Client: What chemical problem does this site pose? The target is an RNA polymerase alpha subunit C-terminal domain-containing protein from Empedobacter, and the binder is an antibody Fv.

Target: MKNNKIHSSSLSTKAKNTLSDFYWLTIGGKKIYKEISFSDVEPVNLAQISKLRNVGIITIKELTNFCKENDINYKAYKKPVDNRGRNKKQKQHA

Starting design: VH: EVQLVQSGAEVKKPGESLKISCKGSGYTFTDYLIGWVRQMPGKGLEWMGIIVPWRGSTRYSPSFQGQVTISADKSITTAYLQWSSLKASDTAMYYCARNDEEAYFAYWGQGTLVTVSS VL: DIVMTQTPLSSPVTLGQPASISCRSSQSIVSQKGKTELSWLQQRPGQPPRLLIYDVSNRFSGVPDRFSGSGAGTDFTLKISRVEAEDVGVYYCMQSLGGTFTFGGGTKVEIK

The predicted pose of the binder on its target:
Amino acid sequence: MKNNKIHSSSLSTKAKNTLSDFYWLTIGGKKIYKEISFSDVEPVNLAQISKLRNVGIITIKELTNFCKENDINYKAYKKPVDNRGRNKKQKQHA
Amino acid sequence: EVQLVQSGAEVKKPGESLKISCKGSGYTFTDYLIGWVRQMPGKGLEWMGIIVPWRGSTRYSPSFQGQVTISADKSITTAYLQWSSLKASDTAMYYCARNDEEAYFAYWGQGTLVTVSS
Amino acid sequence: DIVMTQTPLSSPVTLGQPASISCRSSQSIVSQKGKTELSWLQQRPGQPPRLLIYDVSNRFSGVPDRFSGSGAGTDFTLKISRVEAEDVGVYYCMQSLGGTFTFGGGTKVEIK
């Protein structure tokens, strides 16, 4: 699963684009789009990804669930706890 | 053959706008990053920013954030560097450069000399 | 910001003799994948820069084997084993960690 290419995955177009931007603009990767694999973006740093332009919570949730379901290493995005105290903490996966 | 061909030299006055171009050929334009580099007369190299041409996503050097606009038109395989209001201190040579799979800034344009004087 | 410091500023060299250029980074430039993000560029008089070396020691395509790169930690070296007339120009180191880029101040190589 980790050697699977991002472009051919079941992720939404927005999530794929977000990972590709993370690879090129945050990690500093050099591969062409169709050659970027999940191993190239591990650990998927959701806090850093959330700082990219036009990345909202829907995309963050999609990426989190995808990483969990496919055993992809990621660093959790943590929201501030709201006044109701109901935000669930994400486990970090090394 | 990979080529980056830049627009010709410019002579401008302070306060004028300018858009210079970098046309890529001999490769799939949307597959590779384009960076912009400034070289002031007699000085070294300064990174300005990069663009992902397939989506238009950009990252700027802190020194150039808000000072220039980097863009691309993938239909004509061209990246752009743009000022809304030139200053005399913008007088410099400007290069575009493309990565390859192994290295940043593997291929370079010939440069565009911009001269800004009152 | 990562500062790249080059020495010497100028390196006059007798034709056919070696040249050595040093570059120091103000902090580690090793990525999370363990790659050291250091490149060397050459700029001949009146020409655009040209990539020589990437990832510390890998020669880019078409670069003669008299050019070699080495380094560990924050200290890096470009060597020219036998300087030729065509090697006259300014040499820059560059870091590329995290998709940001900083150049050294340059070292002028000239024939004395």
């Amino acid at each position: 699963m980790k050697n699977n290419k991002i472009h051919s995955s079941s992720l939404s177009t927005k999530a794929k684009n977000t990972l590709s931007d993370f690879y090129w603009l945050t990690i500093g990767g050099k591969k062409i789009y169709k050659e970027i694999s999940f191993s190239d973006v591990e650990p998927v740093n959701l806090a850093q990804i959330s700082k990219l332009r036009n990345v909202g919570i829907i995309t963050i949730k999609e990426l989190t669930n995808f990483c969990k379901e496919n055993d992809i290493n990621y660093k959790a995005y943590k929201k501030p706890v709201d006044n109701r105290g109901r935000n669930k903490k994400q486990k970090q996966h090394a | 053959e990979v080529q980056l061909v830049q627009s010709g030299a410019e002579v401008k006055k302070p306060g004028e706008s300018l858009k210079i171009s970098c046309k890529g050929s001999g490769y799939t334009f949307t597959d590779y990053l384009i960076g912009w580099v400034r070289q002031m007369p007699g000085k070294g190299l300064e990174w300005m920013g990069i663009i992902v041409p397939w989506r238009g996503s950009t990252r700027y050097s802190p020194s150039f954030q808000g000072q220039v606009t980097i863009s691309a038109d993938k239909s004509i395989t061209t990246a752009y560097l743009q000022w809304s209001s030139l200053k005399a201190s913008d007088t410099a040579m400007y290069y575009c450069a493309r990565n390859d799979e192994e290295a940043y800034f593997a291929y370079w344009g010939q440069g565009t000399l911009v001269t800004v004087s009152s | 910001d990562i500062v790249m410091t080059q020495t010497p500023l100028s390196s006059p060299v007798t034709l056919g003799q070696p040249a050595s250029i040093s570059c120091r980074s103000s902090q580690s430039i090793v990525s999370q994948k363990g790659k050291t993000e250091l490149s060397w560029l050459q700029q001949r008089p009146g020409q655009p820069p040209r990539l020589l070396i990437y990832d510390v020691s890998n020669r880019f395509s078409g670069v003669p084997d008299r050019f070699s790169g080495s380094g560990a930690g924050t200290d890096f070296t470009l060597k020219i084993s036998r300087v030729e007339a065509e090697d006259v120009g300014v040499y820059y180191c560059m870091q590329s960690l995290g998709g940001t880029f900083t150049f050294g101040g340059g070292t002028k190589v000239e024939i004395k």

Consultant: The site combines hydrophobic side chains on helices with a glycine-rich loop and both acidic and basic residues. A binder has to cover the greasy surface while accommodating the charges and exposed backbone beside it. All structures and binding outcomes here are computed from models, not measured. HC and LC mark the binder's heavy and light chains, each numbered sequentially.

Client: What does the first step, HC R59F + LC G98F, do?

Consultant: It ranks far worse than the start. HC Arg59 in CDR-H2 rests against target Leu25 and hydrogen bonds to its backbone, while LC Gly98 in CDR-L3 grazes the target from Leu25 to Gly28. The variant has no reliable modelled pose. Phenylalanine cannot make that hydrogen bond and may be too large for the glycine's place, but the two effects cannot be separated.

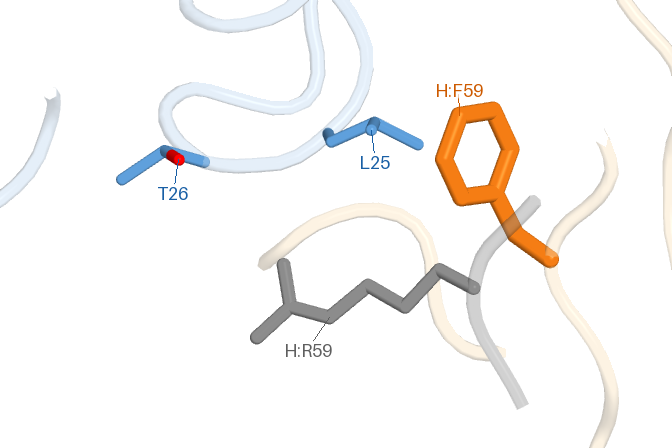
HC R59F near target Leu25 and Thr26, with the old side chain gray, the new one orange and target residues blue. These views use one predicted model apiece and draw its polar contacts as dashes; the description keeps to bonds found in a majority of the models.

Client: How about HC D31W + HC I50T?

Consultant: Predicted binding is greatly reduced from the start. HC Asp31 in CDR-H1 lies against target Ile32, and HC Ile50 in CDR-H2 against target Leu25. The altered binder cannot be placed with confidence, so its contacts are unknown. Added bulk at one position or lost hydrophobic surface at the other could be responsible.

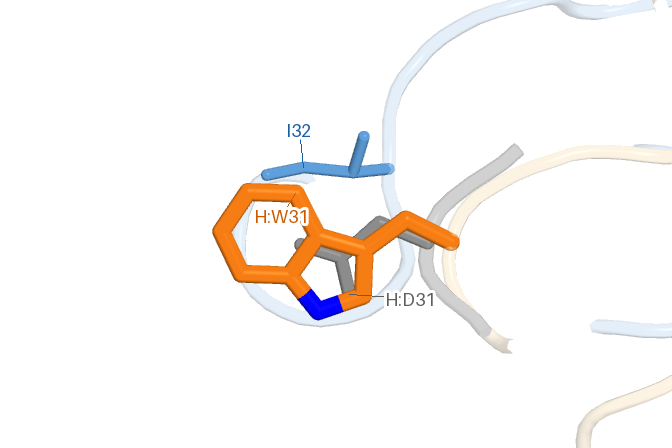
HC D31W beside target Ile32.

Client: And LC K33H, in CDR-L1?

Consultant: It is predicted to boost binding and gives the best design so far. The lysine touches target Asp40 and hydrogen bonds to the backbone of target Ser39. Histidine does both and adds a bond to the backbone of target Glu42. A compact ring may fit here better than a long, flexible cation.

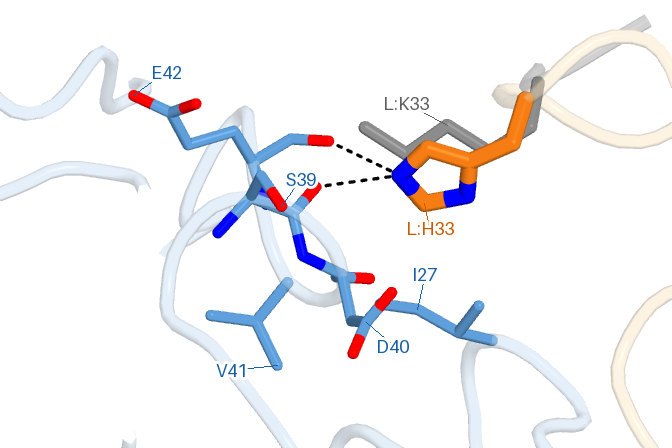
LC K33H with target Ile27, Ser39, Asp40 and Glu42.

Client: With that histidine kept, what comes of HC S57R + LC Q32V?

Consultant: Predicted affinity is much lower. HC Ser57 in CDR-H2 hydrogen bonds to target Asp21, and LC Gln32 in CDR-L1 to the backbone of target Glu42. No dependable pose emerges for the pair. Arginine may be too long for the serine's spot despite its complementary charge, and valine's side chain cannot hydrogen bond.

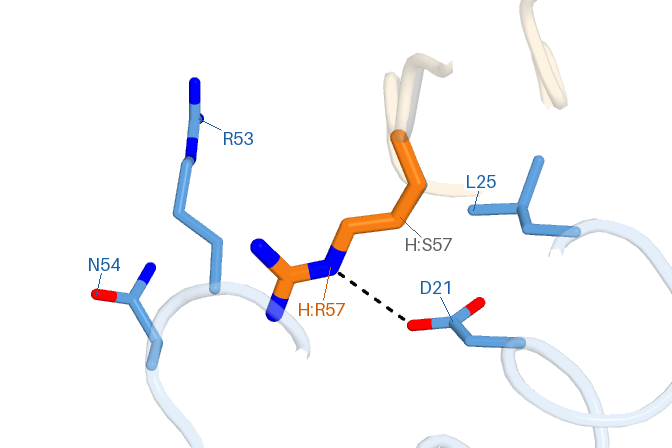
HC S57R near target Asp21, Leu25, Arg53 and Asn54.

Client: What happens with HC Y104W, in CDR-H3?

Consultant: Predicted binding is essentially unchanged, so this step is not kept. Tyrosine contacts target Gly28 and Lys30 and hydrogen bonds to the backbone of target Gly28 and Gly29. Tryptophan lies against all three without those bonds, and the salt bridge from LC Glu37 to target Lys30 disappears. Broader packing may offset the polar losses.

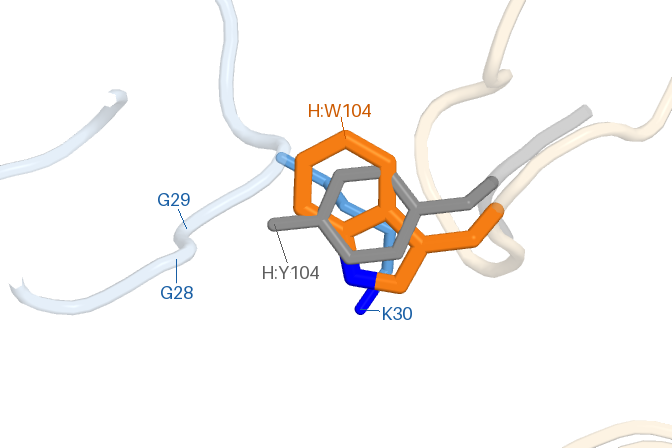
HC Y104W with target Gly28, Gly29 and Lys30.

Client: How does HC W54Y fare, in CDR-H2?

Consultant: It ranks about level with the best design so far, which stays in place. Tyrosine keeps the tryptophan's contacts with target Trp24 and Tyr33 but misses target Asn17. HC Arg59 also stops packing against target Leu25, and LC His33 loses target Ser39 and Asp40. The smaller ring seems adequate, though it is unclear why these losses cost so little.

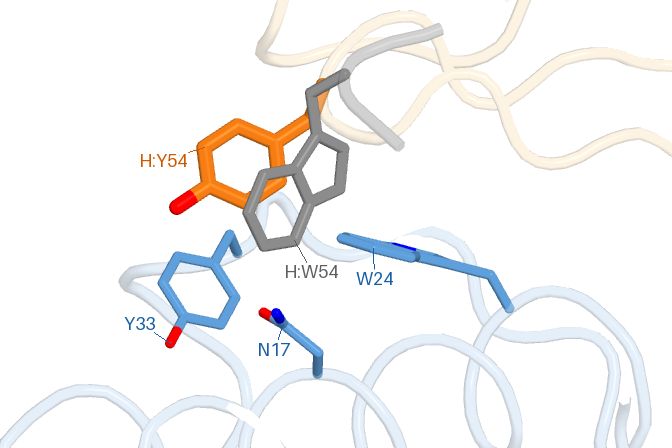
HC W54Y beside target Asn17, Trp24 and Tyr33.

Client: What about HC D100T, in CDR-H3?

Consultant: Predicted affinity is higher, and the change is carried forward. Both aspartate and threonine only brush target Lys30, and LC His33 loses its bond to the backbone of target Glu42, so the contacts do not explain the gain. An effect on the loop's shape or on the cost of burying a charge is possible.

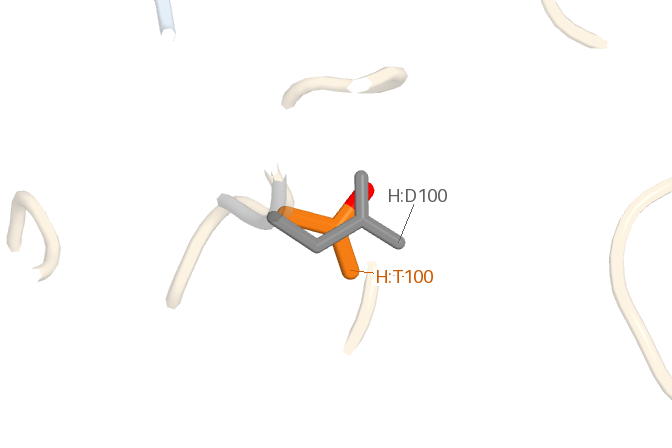
HC D100T, with no target residue close enough to draw.

Client: Where does HC Y104W + LC H33F land?

Consultant: It ranks better, and both changes enter the best design so far. Beforehand, HC Tyr104 touches target Lys30 and bonds to the backbone of target Gly28; tryptophan packs against both. LC His33 touches only target Asp40 at this point, whereas phenylalanine also reaches target Tyr23 and Ile27. That added hydrophobic contact is a plausible cause, since HC Y104W alone is about neutral. However, that comparison lacks HC Thr100, so the credit stays with the pair.

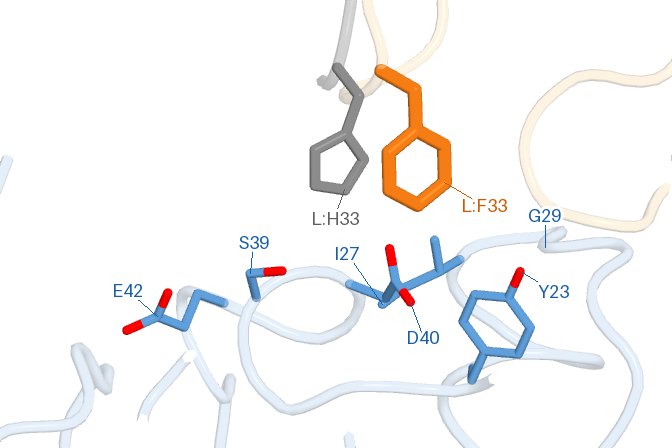
LC H33F with target residues including Tyr23, Ile27 and Asp40.

Client: And HC S57I + LC F33R?

Consultant: The pair is predicted to diminish binding and is dropped. HC Ile57 trades the hydrogen bond to target Asp21 for packing against target Asp21, Trp24 and Leu25. LC Arg33 bonds to the backbone of target Ser39 but gives up the phenylalanine's contacts. Elsewhere, HC Arg59 and HC Asn99 gain bonds to the target's backbone, while HC Tyr32, HC Leu33 and HC Val52 lose hydrophobic contacts. The new interactions apparently do not repay the losses.

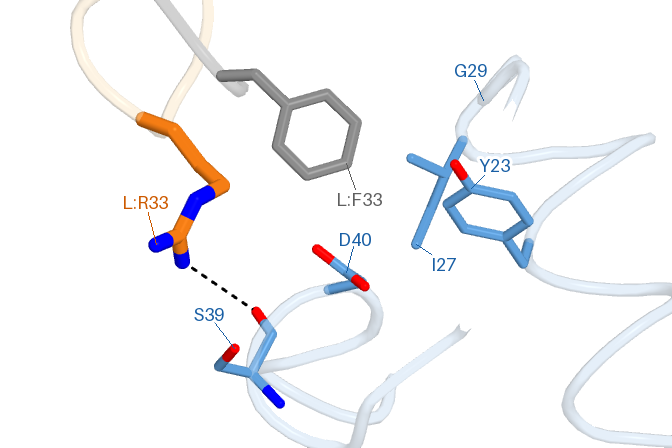
LC F33R near target Tyr23, Ile27, Ser39 and Asp40.

Client: What is the result of HC R55S + LC G99Y?

Consultant: Predicted binding is sharply reduced. HC Arg55 in CDR-H2 lies against target Asn17 and forms a salt bridge with target Asp21; serine offers only a hydrogen bond to that aspartate. In CDR-L3, LC Gly99 hardly meets the target, while tyrosine presses on target Trp24, Leu25 and Gly28. HC Trp54 gains a bond to target Asn17, and LC Gln32 loses its bond to target Glu42. The missing charge pair, crowding by the ring, or both could be at fault.

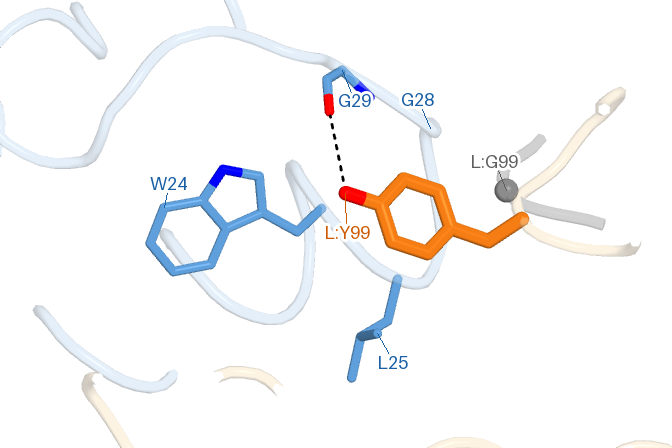
LC G99Y with target Trp24, Leu25, Gly28 and Gly29.

Client: How does HC L33M compare, in CDR-H1?

Consultant: It ranks worse than the best design so far. Both side chains touch target Trp24, and HC Ile50 even regains contact with target Leu25, so the contacts give no clear reason. Branched leucine may fit the indole ring better than flexible methionine does.

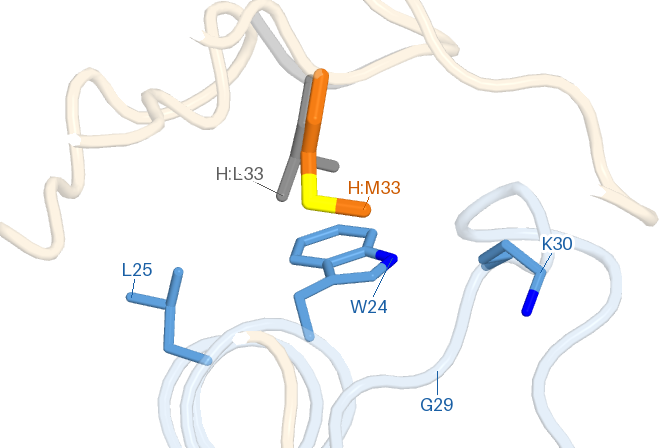
HC L33M near target Trp24, Leu25, Gly29 and Lys30.

Client: And HC V52I, in CDR-H2?

Consultant: Predicted affinity is far lower, so valine stays. Either residue sits against target Trp24 and Leu25, which leaves the drop unexplained by contacts alone. One inference is that the space is too tight for even one more carbon.

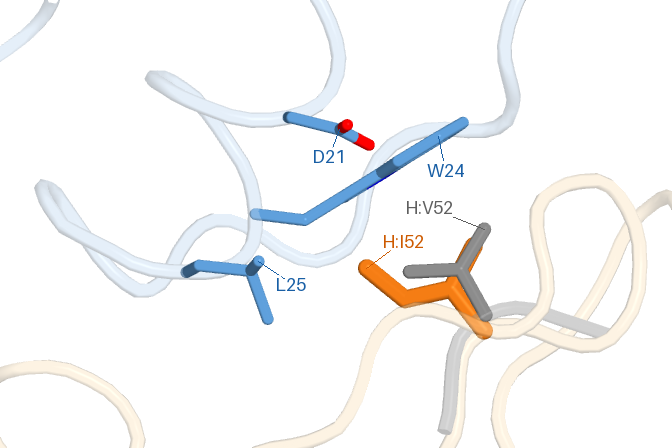
HC V52I beside target Asp21, Trp24 and Leu25.

Client: What does LC L97V do, in CDR-L3?

Consultant: It leaves predicted binding about the same and is not adopted. Neither residue holds a consistent contact with the target, which fits a neutral result. HC Ile50 picks up target Leu25 without evident benefit.

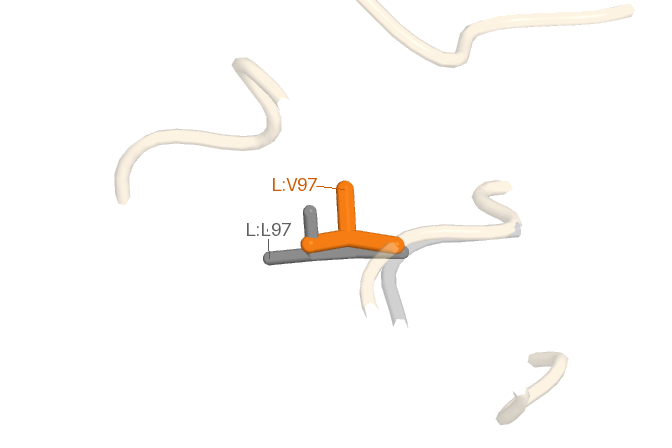
LC L97V, with no target residue near enough to show.

Client: How about HC W54I + LC Q32I?

Consultant: The ranking hardly moves, and the best design so far stands. HC Ile54 keeps target Trp24 but loses target Tyr33. LC Ile32 keeps the glutamine's contact with target Ile27 but not its bond to the backbone of target Glu42. HC Arg55 exchanges its salt bridge with target Asp21 for a hydrogen bond to target Ser20. These interactions seem replaceable, at least in this combination.

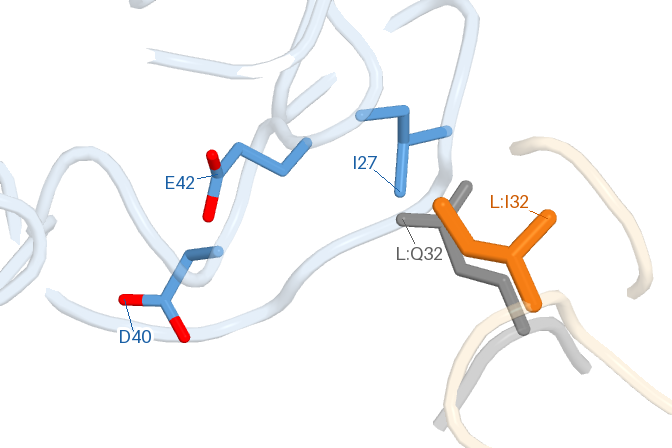
LC Q32I with target Ile27, Asp40 and Glu42.

Client: What comes of HC L33F + HC S57D?

Consultant: It is predicted to diminish binding severely. HC Phe33 touches target Trp24, as leucine does. HC Asp57 forms a salt bridge with target Arg53, but replaces serine's hydrogen bond with a negative charge close to target Asp21. HC Glu101 also loses contact with target Ile32. Repulsion is a likely contributor, though the larger ring may share the blame.

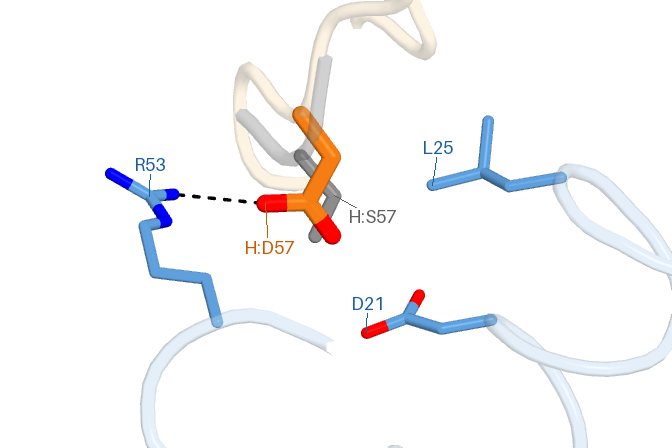
HC S57D near target Asp21, Leu25 and Arg53.

Client: Which design is best overall?

Consultant: The one carrying HC D100T + HC Y104W + LC K33F. It ranks far better than the start, and its interface is modelled with confidence.

Final design: VH: EVQLVQSGAEVKKPGESLKISCKGSGYTFTDYLIGWVRQMPGKGLEWMGIIVPWRGSTRYSPSFQGQVTISADKSITTAYLQWSSLKASDTAMYYCARNTEEAWFAYWGQGTLVTVSS VL: DIVMTQTPLSSPVTLGQPASISCRSSQSIVSQFGKTELSWLQQRPGQPPRLLIYDVSNRFSGVPDRFSGSGAGTDFTLKISRVEAEDVGVYYCMQSLGGTFTFGGGTKVEIK

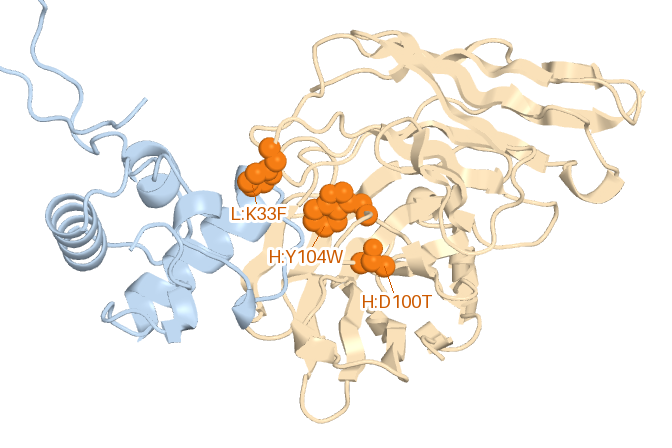
The final complex, with the target pale blue, the binder pale orange and side chains that differ from the start as orange spheres.

Client: So what does this target want from a binder?

Consultant: The predictions favor closely fitted hydrophobic side chains around target Trp24 and Leu25, particularly HC Leu33 and HC Val52, where even conservative replacements rank worse. HC position 54 is more tolerant. They also favor aromatic rings, with LC Phe33 against target Tyr23 and Ile27 and HC Trp104 over target Gly28 and Lys30, along with threonine over aspartate at HC position 100.

Among the polar contacts, the favored design keeps small, neutral HC Ser57 and positive HC Arg55 at target Asp21, HC Arg59 on the backbone of target Leu25, and LC Glu37 opposite target Lys30. The predictions argue against bulk or negative charge at HC position 57 and against large rings replacing LC Gly98 or LC Gly99, although those warnings rest on paired changes.